The binder covers a patch of helices, strands and loops on MprA, a transcriptional repressor from Rhodobacterales. This surface mixes exposed hydrophobic side chains with charged groups and accessible backbone.

Target sequence: MDRLANLLNAAATAISDAQAMSMARHADLKPSNTGAILTLGQHSALTLSELARIIGLSHSATVRLIDGLADKGLARRGDGQDRREVAISLTIKGLRLYADLRQAQSEILIPLTEGLTPMERATLEVALSRILAALTKSRQSADHICRFCDEGVCGQDDCPVEIQAVALSRA

Starting minibinder, 78 residues: SKEMRPYRLRYPAVKTELAARRDFAGLADYSREQLAVVAAAMAAGDPDEADQLPRSRENLENLLREVVALDAEQRRQQ

The two are predicted to dock like this:
Amino acid sequence: MDRLANLLNAAATAISDAQAMSMARHADLKPSNTGAILTLGQHSALTLSELARIIGLSHSATVRLIDGLADKGLARRGDGQDRREVAISLTIKGLRLYADLRQAQSEILIPLTEGLTPMERATLEVALSRILAALTKSRQSADHICRFCDEGVCGQDDCPVEIQAVALSRA
Amino acid sequence: SKEMRPYRLRYPAVKTELAARRDFAGLADYSREQLAVVAAAMAAGDPDEADQLPRSRENLENLLREVVALDAEQRRQQ
């Protein structure tokens, strides 16, 4: 393992741990519950099947997760108009938790880059974009990677994960 | 891809901000405006959105019902 790979491994691990700890302070939620809230908060009409695919859980595990969120008043199931899967959405309490989780995410990440020069920031953005494209193996992996992303920050034309996922679907 | 088209129907940052500050009257107004947008889109018959638009309508109707109830409760406590 070269020096860059070792540093990347340490940084990814430390950031992931800090995020998990910070988000846990806002609710007694398992990490998969956090991913579900962050996903549901930025989509208006996901089915249970779509949510399961995005967060990387089985259908049955996703049902249990949504039932737990509903018991806490954070999510609701729609009745649906047809025989397809029931739509899932956040309640107002759930949407406020979504906002809190986004703020917690920003409070961890923004200070980490404040000491970088403008050149270092630009170089890091290019490098991270290439790494994210390399990690994107399919539409499914793209959706999973993005479950914690604030998709409103990057436009579709500038998101390295979406660009790669589209390119792969056309091959 | 079609899966990135849901951005058109996602909660915008304004909705999240209104929820965070408990502006339930504003959320009710926002929800009614979005229901009109969804109704117009359904009438236009975009096949790429056919399954998502009825789900969006249902979610907005549920949100509106919840927000109206919360607004009434908040006013009673003042």
């Amino acid at each position: 393992m070269d020096r860059l790979a070792n540093l990347l491994n340490a940084a990814a691990t430390a950031i992931s741990d800090a995020q998990a700890m910070s988000m846990a302070r806002h609710a007694d939620l398992k990490p998969s519950n956090t991913g579900a809230i962050l996903t549901l908060g930025q989509h208006s009409a996901l089915t249970l099947s779509e949510l399961a695919r995005i967060i990387g859980l089985s259908h049955s595990a996703t049902v249990r997760l949504i039932d737990g969120l509903a018991d806490k008043g954070l999510a609701r199931r729609g009745d649906g108009q047809d025989r397809r899967e029931v739509a899932i959405s956040l309640t107002i309490k759930g949407l406020r938790l979504y906002a809190d989780l986004r703020q917690a995410q920003s409070e961890i990440l923004i200070p980490l880059t404040e000491g970088l020069t403008p050149m270092e920031r630009a170089t890091l953005e290019v490098a991270l974009s290439r790494i994210l494209a390399a990690l994107t193996k399919s539409r499914q992996s793209a959706d999973h990677i993005c479950r914690f992303c604030d998709e409103g920050v990057c436009g579709q034309d500038d998101c390295p994960v979406e660009i790669q996922a589209v390119a792969l679907s056309r091959a | 891809s079609k899966e990135m088209r849901p951005y058109r129907l996602r909660y915008p940052a304004v909705k999240t901000e209104l929820a965070a500050r408990r502006d339930f009257a504003g959320l009710a107004d926002y929800s009614r405006e979005q229901l009109a947008v969804v109704a117009a889109a359904m009438a236009a018959g975009d096949p790429d959105e056919a399954d998502q638009l009825p789900r969006s309508r249902e979610n907005l109707e549920n949100l509106l019902r919840e927000v109206v109830a919360l607004d009434a409760e908040q006013r009673r406590q003042q």

All structures and binding outcomes here come from prediction, and none is measured. Each mutant edits the baseline, the best binder so far, and is compared with it.

## Mutant 1: E66→D

For the E66→D variant, predicted binding strength shrinks. In the binder's third helix, E66 forms a salt bridge with target R76, rests against target T91 and I92, and hydrogen-bonds to the I92 backbone. Aspartate keeps the charge but is one carbon shorter, so it may not reach these partners. The mutant has no reliable pose to confirm this.

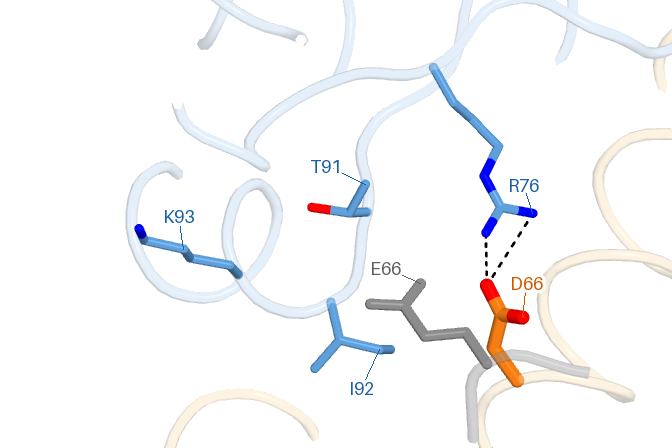
E66→D beside target R76, T91, I92 and K93, with the old side chain gray, the new one orange and target residues blue. The close-ups each come from a single predicted structure, whose polar contacts are dashed; the text counts only contacts that most of the models share.

## Mutant 2: E66→I

Computationally, the binder carrying E66→I binds less favorably than the baseline. Its placement is uncertain, but isoleucine's side chain can supply neither the salt bridge nor the hydrogen bond. Hydrophobicity near target I92 seems a poor substitute.

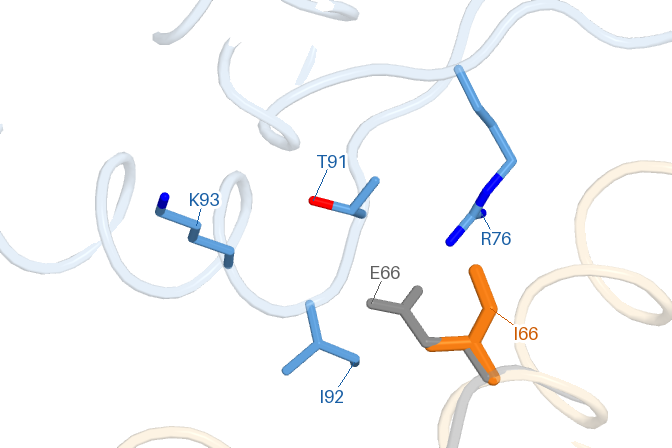
E66→I, overlaid on the baseline pose, beside target R76, T91, I92 and K93.

## Mutant 3: E66→H

With the edit E66→H, the binder is expected to bind less strongly. Again no dependable pose emerges. Histidine can hydrogen-bond, but it lacks glutamate's negative charge and flexible reach, which may explain the loss.

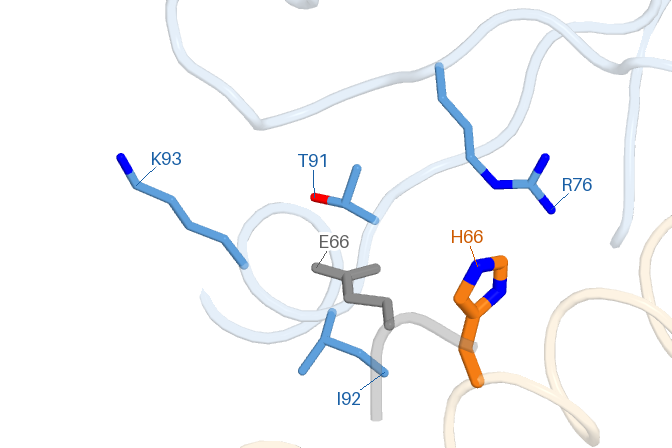
E66→H with target R76, T91, I92 and K93.

## Mutant 4: E66→V

E66→V yields a binder predicted to grip the target far less firmly. Valine is short, nonpolar and poorly suited to helices, so it plausibly gives up both reach and charge. The complex is too uncertain to show specific contacts.

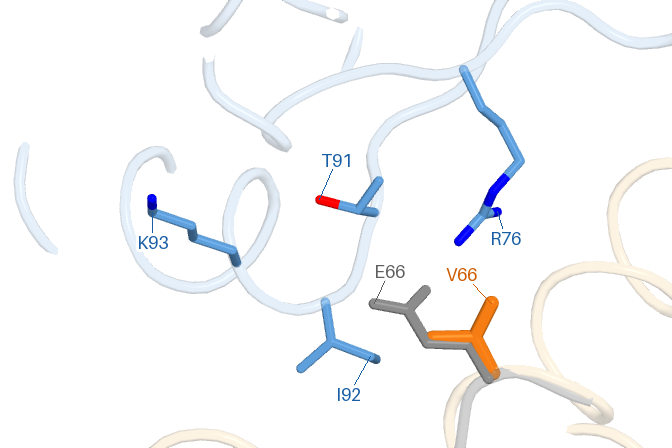
E66→V, overlaid on the baseline pose, near target R76, T91, I92 and K93.

## Mutant 5: R10→M and E66→D

For R10→M with E66→D, computed affinity is lower than the baseline's. R10, in the binder's first helix, lies against target Q42 and pairs with target E151, a salt bridge methionine cannot make. The pose is unreliable, and E66→D is already unfavorable alone, so the effect of R10→M is unclear. The starting design remains the baseline.

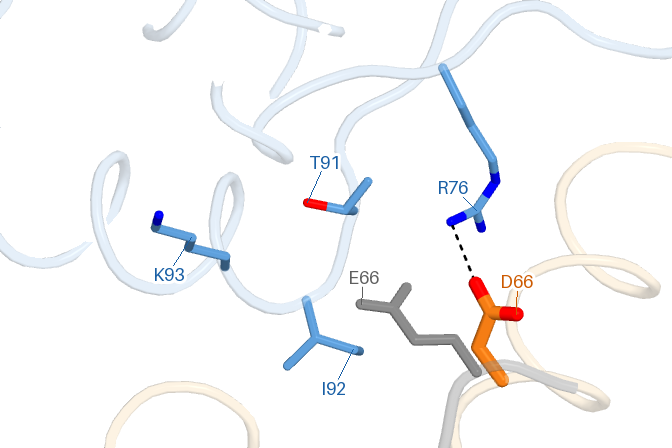
The E66→D edit of this pair, with target R76, T91, I92 and K93.

## Mutant 6: P6→R and P12→M

The mutant combining P6→R and P12→M is a stronger predicted binder. Both edits lie in the first helix. Binder P6 only grazes target H43, and R6 finds no steady partner. P12 has none either, whereas M12 settles against target G41, Q42, H43 and S44.

The pose shifts. Binder K2 gains a salt bridge to target D157, and binder R5 reaches target Q156 and the E151 backbone. Binder E3 and R55 let go of target R139 and A45, respectively. Methionine's packing may help, as may removing two helix-disrupting prolines, but the edits cannot be credited separately. Both carry forward.

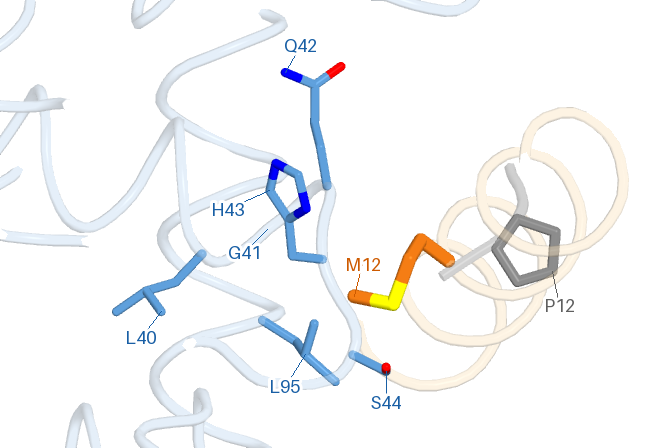
P12→M beside target L40, G41, Q42, H43, S44 and L95.

## Mutant 7: L9→S

With L9→S, modelled binding weakens. In the binder's first helix, L9 leans on target E151, while the smaller serine only brushes E151 and G152. Binder R5 also loses its salt bridge and backbone hydrogen bond to E151, suggesting that leucine supports the polar contacts nearby. L9 stays.

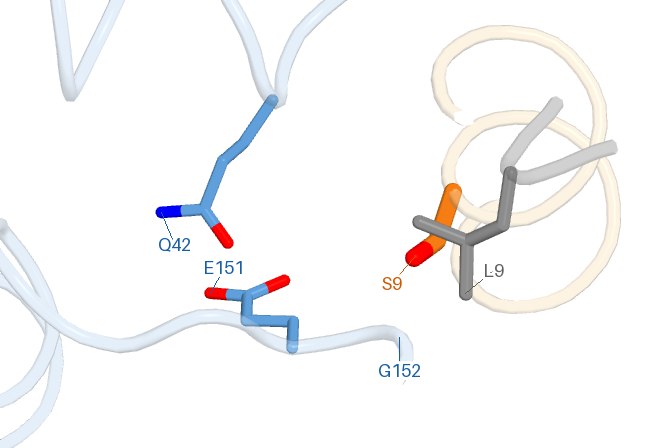
L9→S with target Q42, E151 and G152.

## Mutant 8: S56→D

Computationally, the binder carrying S56→D binds far more favorably than the baseline. Serine, on the third helix, scarcely reaches target S44, whereas aspartate hydrogen-bonds to it. The carboxylate extends farther and is a strong acceptor, which probably explains the gain, even though binder R5 loses its hydrogen bond to the target's E151 backbone. This mutant becomes the baseline.

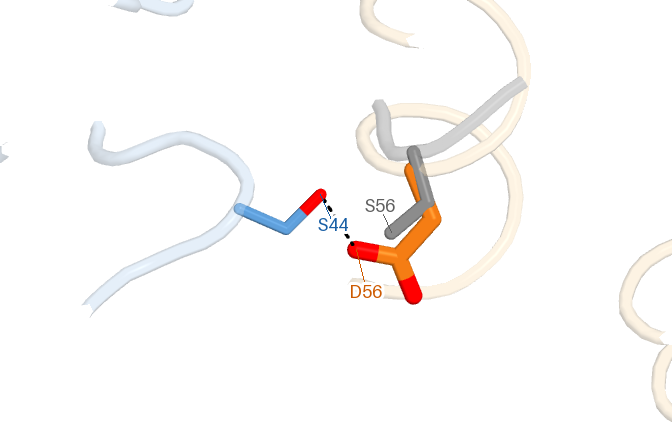
S56→D beside target S44.

## Mutant 9: R57→Q

Given R57→Q, the binder is expected to bind about as strongly as before. Neither side chain at this third-helix position holds a contact with the target, which may be why the charge matters little. The backbone of binder A20 gains a hydrogen bond to target R96 without evident benefit. The edit is not kept.

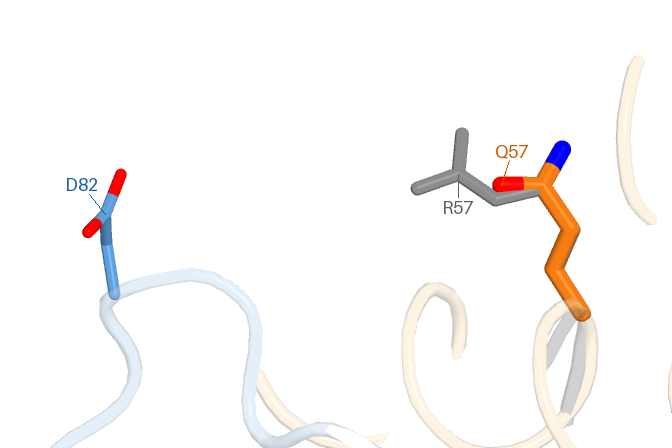
R57→Q with target D82.

## Mutant 10: F24→L

F24→L yields a binder predicted to grip about as firmly as the baseline. F24, in the binder's second helix, rests on target I92, which the smaller leucine only skims. Binder L27 now meets I92 and may compensate. The baseline keeps F24.

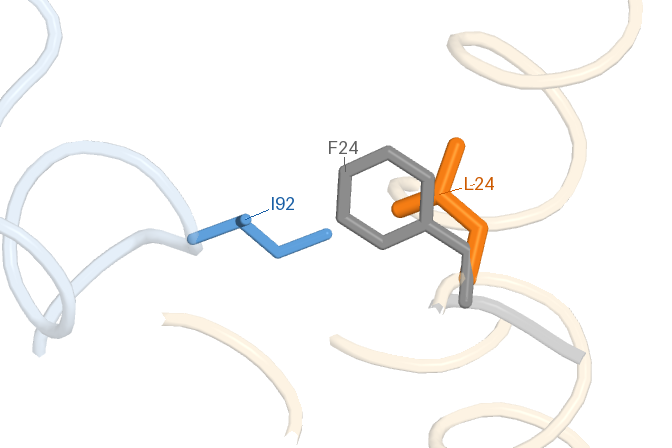
F24→L beside target I92.

## Mutant 11: Y11→M

For Y11→M, computed affinity is higher than the baseline's. Tyrosine, on the first helix, sits against target S44, while methionine hardly touches it, so the local contacts do not explain the gain. The benefit may be indirect, since binder L63 now packs against target L95. The edit carries forward.

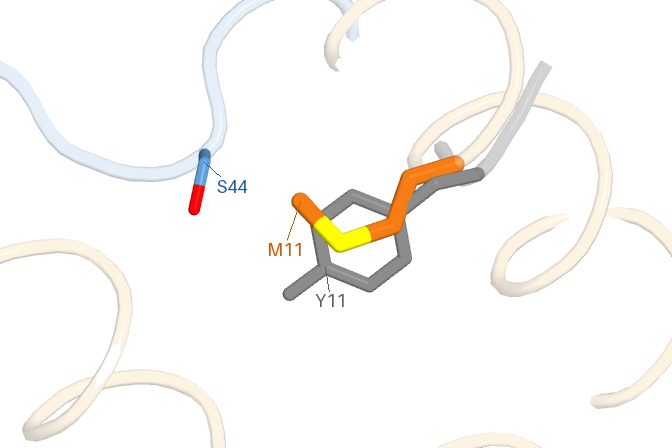
Y11→M near target S44.

## Mutant 12: R22→D and L63→Y

The mutant combining R22→D and L63→Y is a far weaker predicted binder. In a binder loop, D22 replaces a like-charge encounter with target R96 by a salt bridge, normally a favorable exchange. On the third helix, Y63 keeps leucine's contacts with target I92 and L95, but binder N59 loses its packing against target S89. The bulkier tyrosine may disturb the fit, though neither edit is tested alone. Both are dropped.

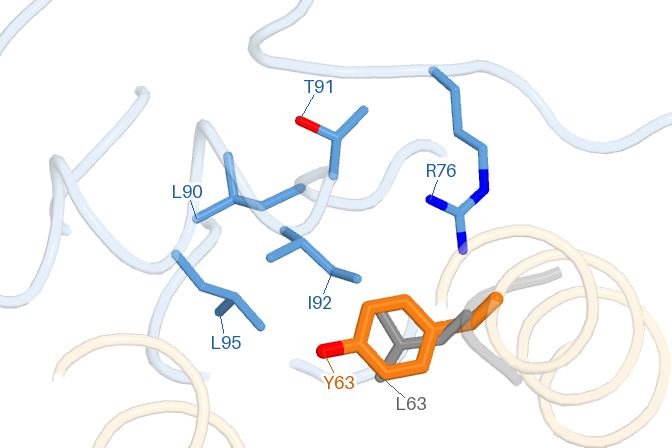
L63→Y among target R76, L90, T91, I92 and L95.

## Mutant 13: T16→K

For the T16→K variant, predicted binding strength falls sharply. Threonine, on the first helix, nestles against target Y98 and A99. Lysine instead hydrogen-bonds to the target's G41 backbone, and the pose shifts. Despite some new contacts, binder R5 and L9 lose their hold on target E151, binder R6 loses a salt bridge to target D157, and binder R55 approaches the like-charged target R83. A long, charged side chain probably does not fit here, and T16 stays.

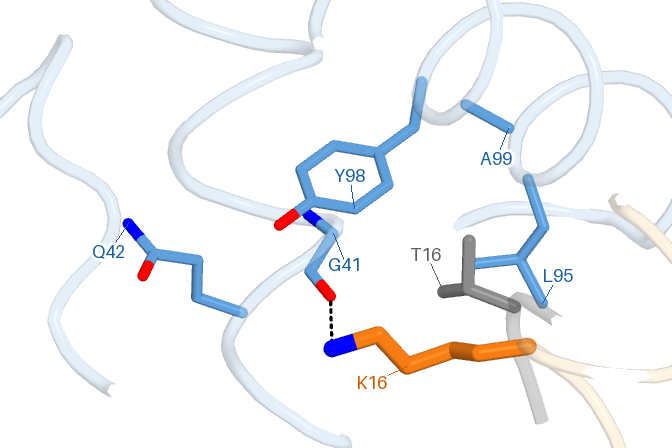
T16→K with target G41, Q42, L95, Y98 and A99.

## Mutant 14: K2→N

Computationally, the binder carrying K2→N binds comparably to the baseline. Near the binder's N-terminus, K2 lies against target Q156 and pairs with target D157, while asparagine merely grazes Q156. Binder R6 loses its bridge to D157 too. These peripheral charge pairs seem to add little, perhaps because water competes for them. The baseline is unchanged.

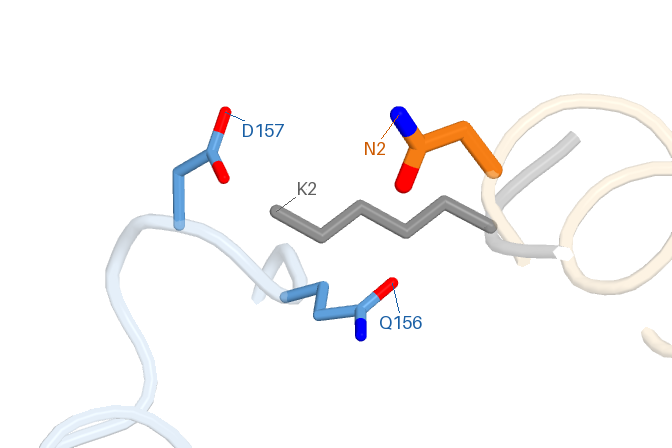
K2→N beside target Q156 and D157.

## Mutant 15: R6→N and R55→Y

With the edits R6→N and R55→Y, the binder is expected to bind much less strongly. N6 gives up the salt bridge to target D157. On the third helix, Y55 retains contact with target A87, adds target T47 and R84, and hydrogen-bonds to the target's E85 backbone. Elsewhere, binder R5, Q52 and L63 lose contacts with target E151, A45 and L95, respectively. Local gains may therefore come at the expense of the wider fit. Neither edit can be singled out, and neither is kept.

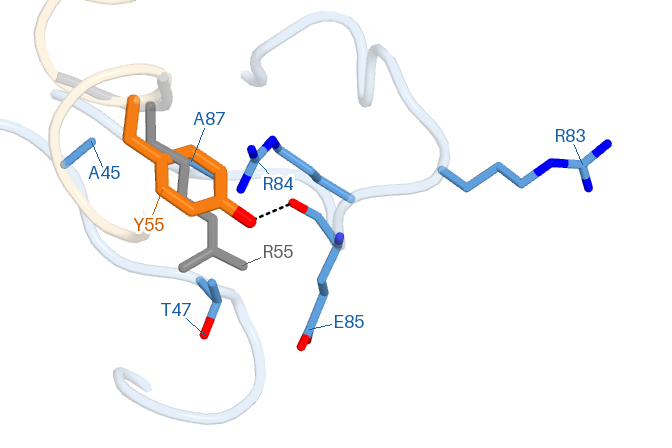
R55→Y among target A45, T47, R83, R84, E85 and A87.

## What the target wants

The best design carries P6→R, Y11→M, P12→M and S56→D, and is predicted to bind far better than the start, with a confidently modelled interface.

Final sequence: SKEMRRYRLRMMAVKTELAARRDFAGLADYSREQLAVVAAAMAAGDPDEADQLPRDRENLENLLREVVALDAEQRRQQ

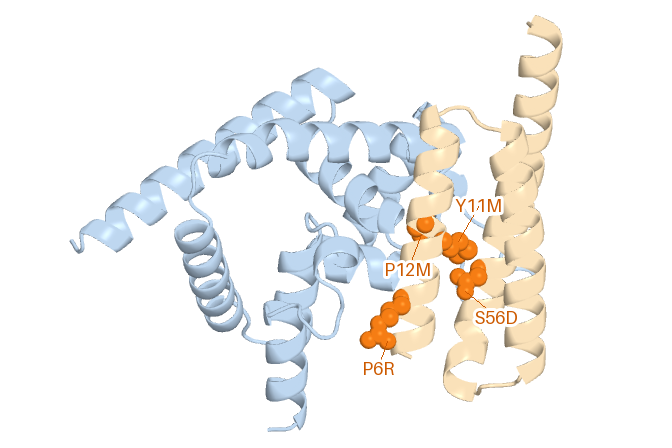
The final complex, with the target pale blue, the binder pale orange and side chains that differ from the start as orange spheres.

On the binder's third helix, the predictions favor two well-placed acidic residues. Glutamate at 66 spans target R76 and the I92 backbone, outperforming aspartate, histidine, isoleucine and valine. Aspartate at 56 hydrogen-bonds to target S44. In the model, binder L63, V67 and L70 form a hydrophobic cover over target I92, and binder N59 bonds to target S44, R76 and S89, though none of these is tested alone.

On the first helix, the predictions favor leucine over serine at 9, compact threonine over lysine at 16, and methionine over tyrosine at 11. They also prefer R6 and M12 together to the two prolines, with M12 lying along target G41 to S44. Binder positions 2, 24 and 57 tolerate the substitutions tried.

The predictions argue against shortening or neutralizing binder E66, shrinking L9, or putting a long, charged side chain at 16. They also disfavor R22→D with L63→Y, and R6→N with R55→Y, pairs that each make an attractive new contact while losing hold elsewhere.